Mutating a Nanobody Against an Fe/B12 Periplasmic-Binding Domain

An arginine on a loop, beside a helical patch of leucines and glutamates, marks the binding site on this target, an Fe/B12 periplasmic-binding domain-containing protein from Bacillaceae. Every structure and binding outcome here is computed; none is measured.

Target: MWQQLQSLLKRNETASVFIFDRGRRLYVMGYTGLPTSLYHSSGFQPGELVKKIIDAEQGYKEITLDLIPDYAGDRIFLLLPENPLSKLATMELMESPLWHSLPAVKNGHAYLVDAVKWNSSDAFTREKLMGVLPRLLGQSP

Starting nanobody: QVQLVESGGGLVQAGGSLRLSCAASGSLSDMSLMGWYRQAPGKQRELVAAIASSGIAIYADSVKGRFTLSRDNAKNTVYLQMNSLKPEDTAVYYCNVNDDEEYWGQGTQVTVSS

This is the structural model for those sequences.
């Protein structure tokens, strides 16, 4: 699966995964959820700050919105939560000047992804994700 | 510290209208979410509507088309225009502000008689 995607990736591209939960509280994912499918030797790498979360054996870490640029990778997976207020926060972030200033967003490499469907560590979710990735990663700004 | 001042509740006949206001004292970030929840006796508090500083709003299915939420960022104030009120809209309405912290109003009673 990753071999088929390599034509869409640059070598050593980083990715980061963000989600709002419990209102507008923002989290960057570490070693659990969607990252378990993204971080692969032939796939994406965590950025330096995300790697620190993973090395500390944290599944995720709450951050303030002003820290998004520090955690953002070459590609961004923004998870859309089911909770209505957190969903609103997600949409508001996407409208913000902060979001539009991010290199990944300017380059068309920020993806809105359903949290219920994709933020699981199970093999079934991973298989479904690998089927959708070619389309997501092939999209241009 | 943010404090919320609610106004506009009361008693109204079915089919009538009310306008709720909630003013936040203090500073809010430009990522703050403001809105209204309601709680009827014996029921859980439920989201009615919420609005972001950009003006993007969401509504509970039960109030779509009848309620309109607006926000004045200069005054840190939200307004809930409630039209075509029904007896099932009877509840205590709570202003809610979700910023770095979550803040709640004291609640204002809305009673819709048949």
């Amino acid at each position: 699966m990753w071999q088929q995607l390599q034509s869409l990736l640059k070598r050593n591209e980083t990715a980061s995964v963000f989600i709002f939960d419990r209102g507008r509280r923002l989290y960057v994912m570490g070693y659990t959820g969607l990252p378990t499918s993204l971080y692969h030797s032939s796939g994406f790498q965590p950025g330096e700050l995300v790697k620190k979360i993973i090395d500390a054996e944290q599944g995720y870490k709450e951050i303030t919105l002003d820290l998004i640029p520090d955690y953002a990778g070459d590609r961004i997976f923004l998870l859309l939560p089911e909770n209505p207020l957190s969903k609103l926060a997600t949409m508001e972030l996407m409208e913000s000047p902060l979001w539009h200033s991010l290199p990944a967003v300017k380059n068309g490499h920020a993806y809105l992804v359903d949290a219920v469907k994709w933020n699981s560590s199970d093999a079934f979710t991973r298989e479904k994700l690998m089927g959708v990735l070619p389309r997501l990663l092939g999209q241009s700004p | 510290q943010v404090q919320l001042v609610e106004s506009g509740g009361g008693l109204v006949q079915a089919g009538g209208s009310l306008r709720l206001s909630c003013a936040a004292s203090g500073s809010l970030s430009d990522m703050s979410l403001m809105g209204w929840y309601r709680q009827a006796p014996g029921k859980q508090r439920e989201l009615v509507a919420a609005i972001a500083s950009s003006g993007i709003a969401i509504y509970a299915d039960s109030v779509k088309g009848r309620f309109t939420l607006s926000r004045d960022n200069a005054k840190n104030t939200v307004y809930l225009q409630m039209n075509s009120l029904k007896p099932e809209d009877t509840a205590v309405y709570y202003c809610n502000v979700n910023d770095d912290e979550e803040y709640w109003g004291q609640g204002t009673q809305v009673t819709v008689s048949s």

Each mutant is made from, and compared with, the parent sequence, meaning the best design so far. Mutated residues belong to the nanobody, and the partners they touch, such as that arginine, R24, belong to the target.

1. M31 in CDR1 lies against the target's R24, L65, E92 and L93, and I58 in CDR2 against P84 and L88. What does M31V+I58L do? Prediction: Predicted affinity decreases sharply, and no reliable binding mode emerges. Both side chains stay hydrophobic, and the contacts offer no explanation.

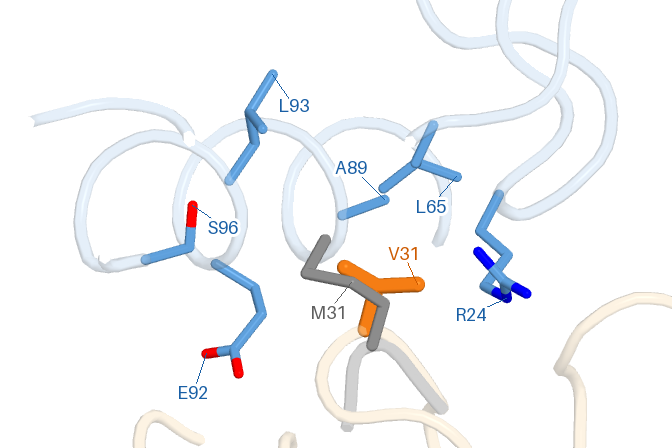
M31V overlaid on the parent's pose, with the old side chain gray, the new one orange, and target residues including R24, L65 and L93 blue. Each close-up shows one of several predicted models, with close polar atoms joined by dashes; some don't hold up in repeat predictions, and the text doesn't count them.

2. L33 in CDR1 touches R24, L85, L88 and A89, while I58 covers P84 and L88. How does L33I+I58A fare? Prediction: There is a large decrease in predicted affinity, with no dependable placement on the target. Moving one branch and shortening the other side chain may loosen the fit around L88.

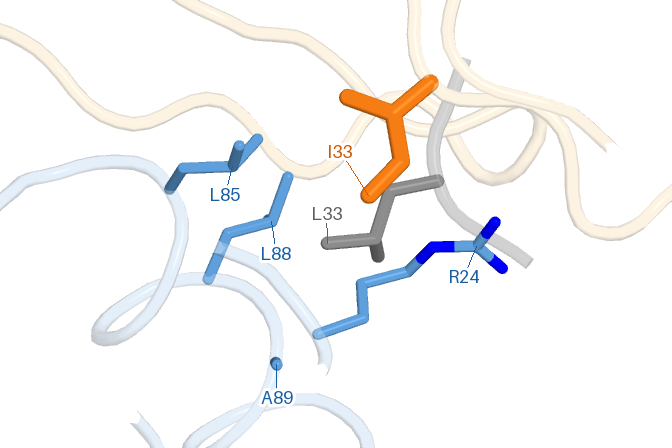
L33I among target residues R24, L85, L88 and A89.

3. In CDR2, A52 rests on L88 and E92, and S54 hydrogen-bonds to E92 through both backbone and side chain. What follows from A52V+S54Y? Prediction: Predicted affinity falls steeply, and the complex becomes uncertain. There may be too little room against the helix for larger residues.

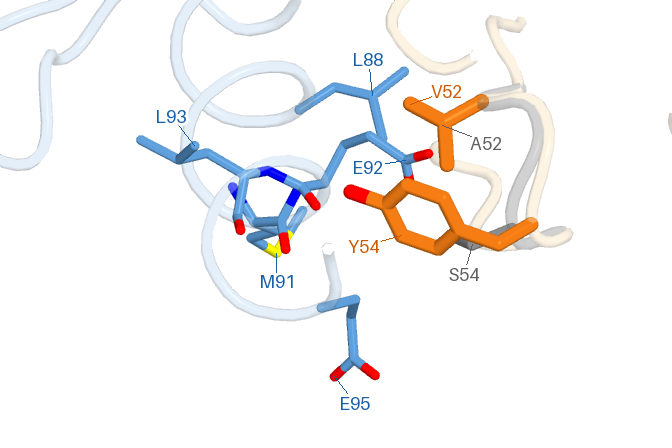
A52V+S54Y on the parent's pose, near target residues L88, E92 and E95.

4. What about A52I+S54N, which replaces the same alanine on L88 and E92 and the same serine bonded to E92? Prediction: Again predicted affinity decreases greatly, without a settled pose. Asparagine can still donate hydrogen bonds, so size or geometry at one or both positions is the likelier problem.

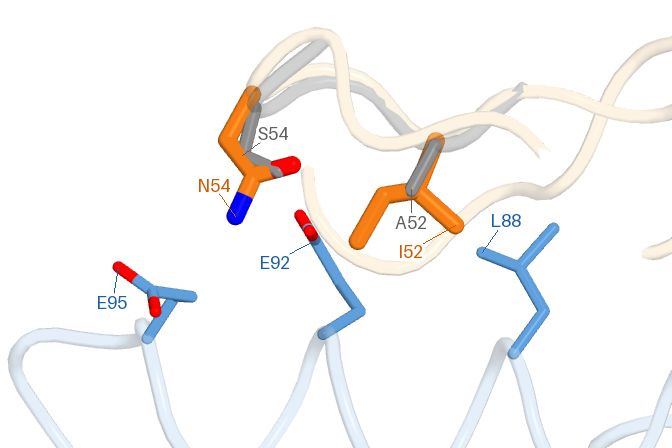
A52I+S54N on the parent's pose, with target residues L88, E92 and E95.

5. S29 in CDR1 only grazes R24, and S53 in CDR2 hydrogen-bonds to E92. What is the effect of S29A+S53T? Prediction: Predicted affinity increases, and this mutant becomes the parent sequence. A29 still grazes R24, and T53 bonds to E92 through its backbone. The nanobody's D30 gains a backbone hydrogen bond to R24, while its D99 loses a salt bridge there. The benefit may come from the loops settling differently.

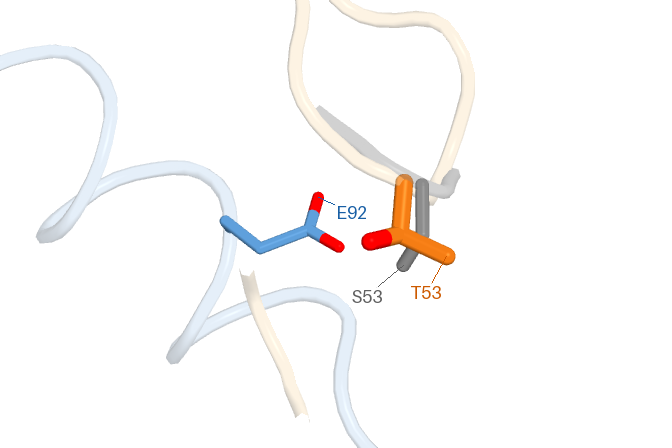
S53T beside the target's E92.

6. A52 and S54 meet E92, I56 in CDR2 leans on L88 and M91, and N98 in CDR3 hydrogen-bonds to R24's backbone. How does A52P+S54W+I56K+N98R compare? Prediction: Predicted affinity drops heavily, leaving no trustworthy pose. Crowding at the helix is a plausible cause, as is placing an arginine beside the target's R24 and R25.

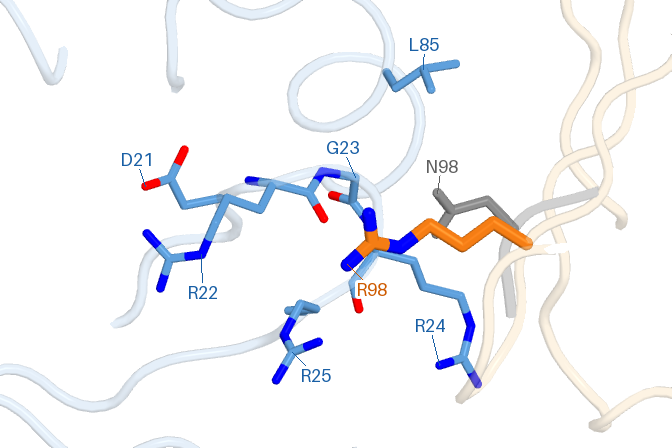
N98R on the parent's pose, near target residues R22, R24 and R25.

7. The backbones of D30 and T53 bond to R24 and E92 respectively, A50 in CDR2 brushes L85 and L88, and N98 bonds to R24's backbone. What comes of D30S+A50S+T53V+N98D? Prediction: The decrease in predicted affinity is large. D98 keeps the hydrogen bond, presses against R24 and forms a salt bridge with R25. However, S30 has no steady partner, V53 hardly reaches E92, and the nanobody's I56 leaves M91. The new charge pair apparently cannot offset the other changes.

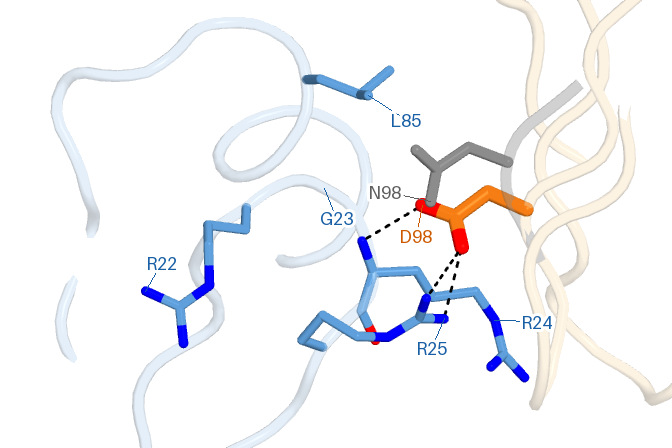
N98D with target residues R22, R24, R25 and L85.

8. What happens with just D30S+N98D, at the two of those positions that hydrogen-bond to R24? Prediction: Predicted affinity decreases, though less severely, suggesting that A50S+T53V adds harm in the previous mutant. D98 again pairs with R25, and the nanobody's D99 and D100 gain backbone bonds to it, while S30 disengages and I56 loses M91. These mixed changes do not clearly explain the decline.

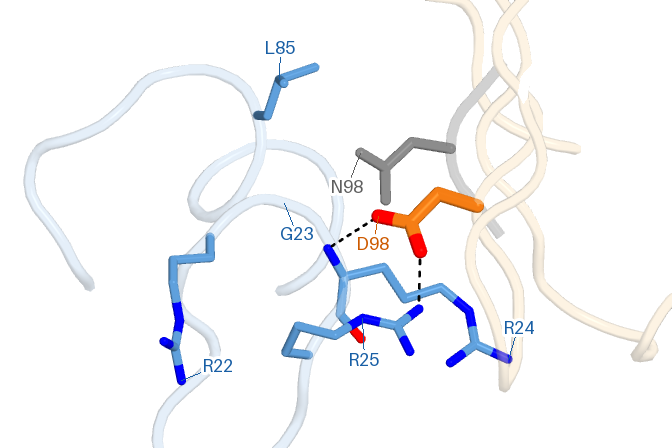
N98D beside the target's G23, R24 and R25.

9. M31 touches L65, E92 and L93 and bonds to R24 through its backbone. T53 bonds to E92, I56 covers L88 and M91, and N98 bonds to R24. Where does M31V+T53S+I56R+N98D lead? Prediction: An increase in predicted affinity makes this the parent sequence. V31 keeps those contacts and adds A89, D98 adds packing against R24, and S53 only skims E92. R56 stays on L88 while forming salt bridges with E92 and E95. Arginine's long stem and positive tip plausibly suit a leucine bordered by acids, although no mutation is isolated here.

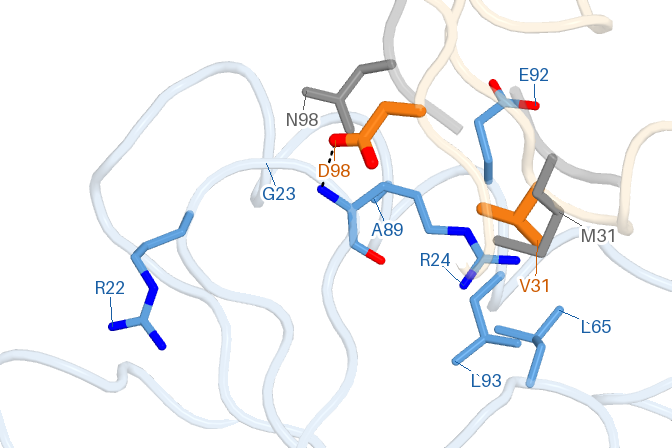
M31V+N98D with target residues R24, L65, A89, E92 and L93.

10. I58 now sits on P84 and L85. D100 in CDR3 forms a salt bridge with R24, touches T64 and bonds to L65's backbone, but lies near the like-charged D66. What does I58L+D100F do? Prediction: Predicted affinity decreases markedly, and the pose is unresolved. Phenylalanine can make neither of aspartate's polar bonds, which probably outweighs any relief from repulsion.

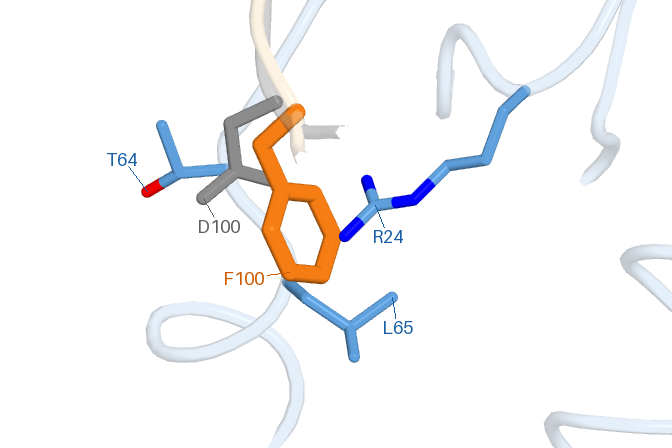
D100F on the parent's pose, near target residues R24, T64 and L65.

11. A29 makes only glancing contact with R24, and I58 rests on P84 and L85. How does A29S+I58L fare? Prediction: Predicted affinity increases, and both mutations pass into the parent sequence. The restored S29 hydrogen-bonds to R24, and L58 keeps isoleucine's partners. Elsewhere on the nanobody, V31 reaches F20, S54 regains its backbone bond to E92, and D99 recovers its salt bridge with R24, while D30 loses its bond. V31 and L58, unfavorable together in mutant 1, now coexist, so their effect seems to depend on the surrounding sequence.

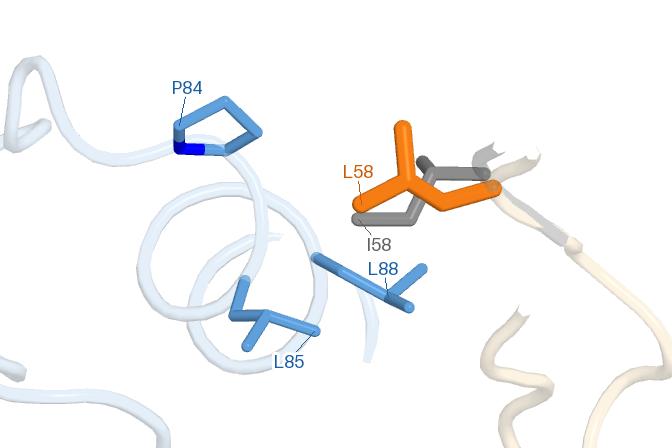
I58L against the target's P84, L85 and L88.

12. L58 covers P84 and L85, and E101 in CDR3 scarcely meets R25. What results from L58I+E101S? Prediction: A steep decrease in predicted affinity follows, with no convincing complex. Leucine's shape may fit better here, or E101's charge may attract the target's arginines from a distance; the two cannot be separated.

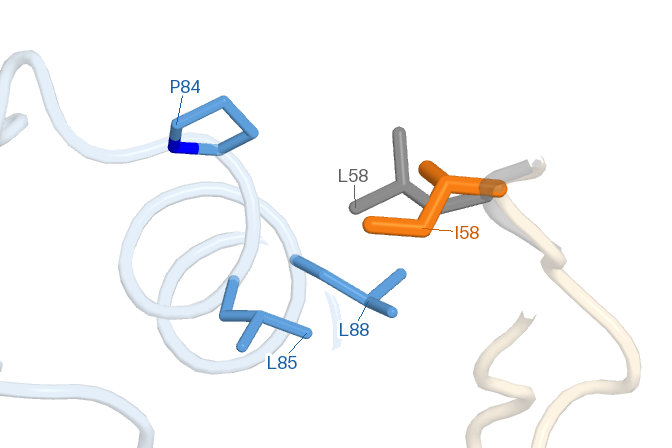
L58I on the parent's pose, with target residues P84, L85 and L88.

13. S54 bonds to E92, while D100 engages R24, R25, T64 and L65. What is expected of S54G+D100S? Prediction: Predicted affinity is far lower, and the nanobody's position is uncertain. Losing a hydroxyl and a negative charge could weaken its hold on both helix and loop.

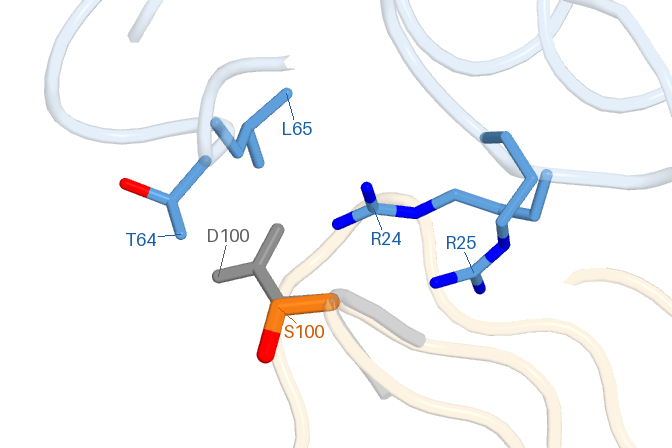
D100S on the parent's pose, among target residues R24, R25, T64 and L65.

14. V31 nestles among F20, L65, A89, E92 and L93, A50 brushes L85 and L88, L58 covers P84 and L85, and D100 pairs with R24. How does V31I+A50I+L58A+D100S compare? Prediction: Predicted affinity decreases strongly, with no reliable pose. Removing D100's charge is again a suspect, though altered packing at the other positions could contribute.

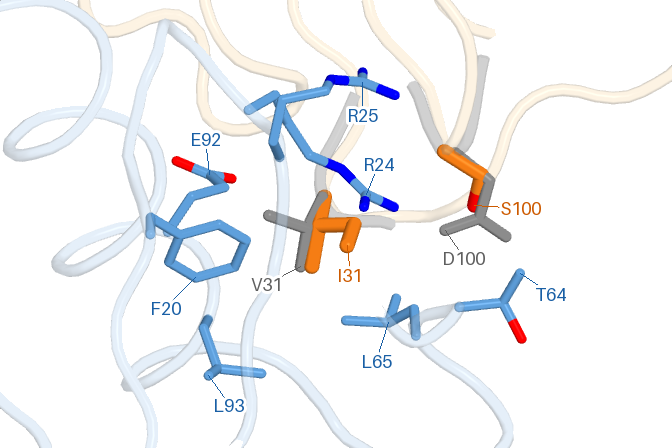
V31I+D100S on the parent's pose, near target residues F20, R24, L65 and L93.

15. A50 lies at the edge of L85 and L88, and S54 hydrogen-bonds to E92. What does A50S+S54Y bring? Prediction: It brings a large decrease in predicted affinity and an ill-defined complex. Tyrosine's hydroxyl probably sits too far out to replace serine's, though A50S may share the blame.

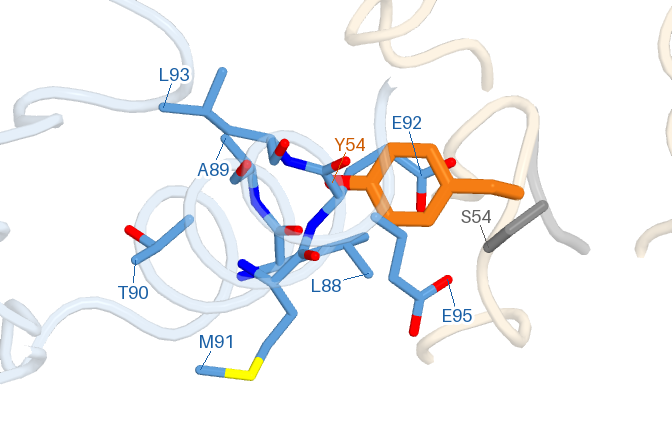
S54Y on the parent's pose, beside target residues L88, M91, E92 and E95.

16. V31 sits by L65 and L93, A52 rests on L88 and E92, and D98 and D100 form salt bridges with R25 and R24 respectively. What follows from V31L+A52K+D98Y+D100F? Prediction: Predicted affinity falls far below the parent's, and no binding mode stands out. Replacing two acids with aromatic rings likely costs attraction to the arginines, and lysine may crowd the helix.

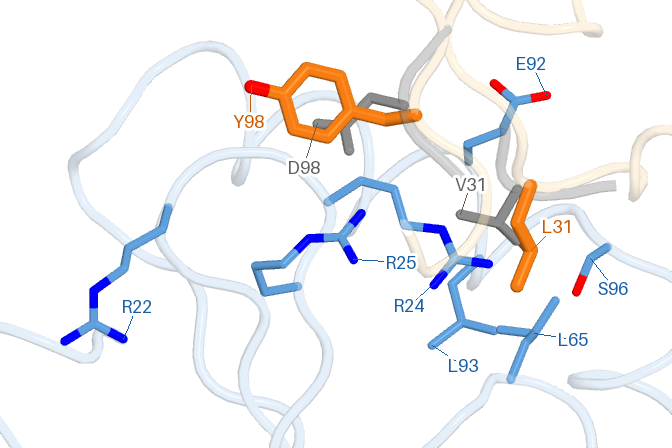
V31L+D98Y on the parent's pose, with target residues R24, R25, L65 and L93.

The best design is mutant 11, which differs from the start by M31V+I56R+I58L+N98D and has far higher predicted affinity, with a confidently modelled interface.

Final nanobody: QVQLVESGGGLVQAGGSLRLSCAASGSLSDVSLMGWYRQAPGKQRELVAAIASSGRALYADSVKGRFTLSRDNAKNTVYLQMNSLKPEDTAVYYCNVDDDEEYWGQGTQVTVSS

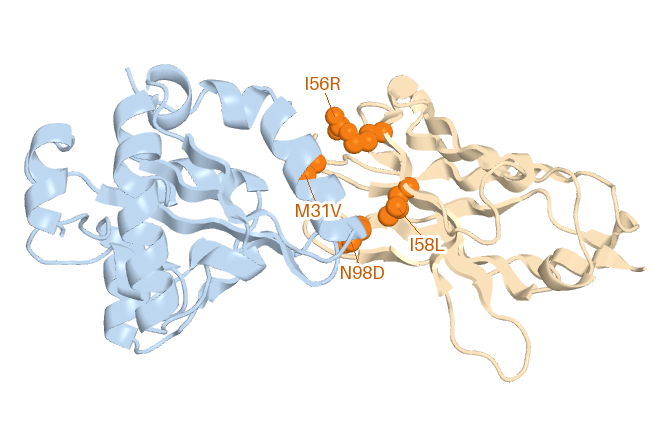
The whole final complex, with the target pale blue, the nanobody pale orange, and side chains that differ from the start as orange spheres.

The predictions favor an acidic CDR3, with aspartates at 98, 99 and 100 facing the target's R24 and R25. They favor hydrophobic nanobody residues over the neighboring surface: V31 by F20, L65 and L93, and leucines at 33, 47 and 58 around L85. In CDR2 they favor a small A52, a serine at 54 bonding to the target's E92, and an arginine at 56 reaching E92 and E95.

Changes to avoid are enlarging A52 and replacing S54 or D100, since every mutant doing so has much lower predicted affinity. Each comes with other mutations, however, so these preferences are best read as a favored combination.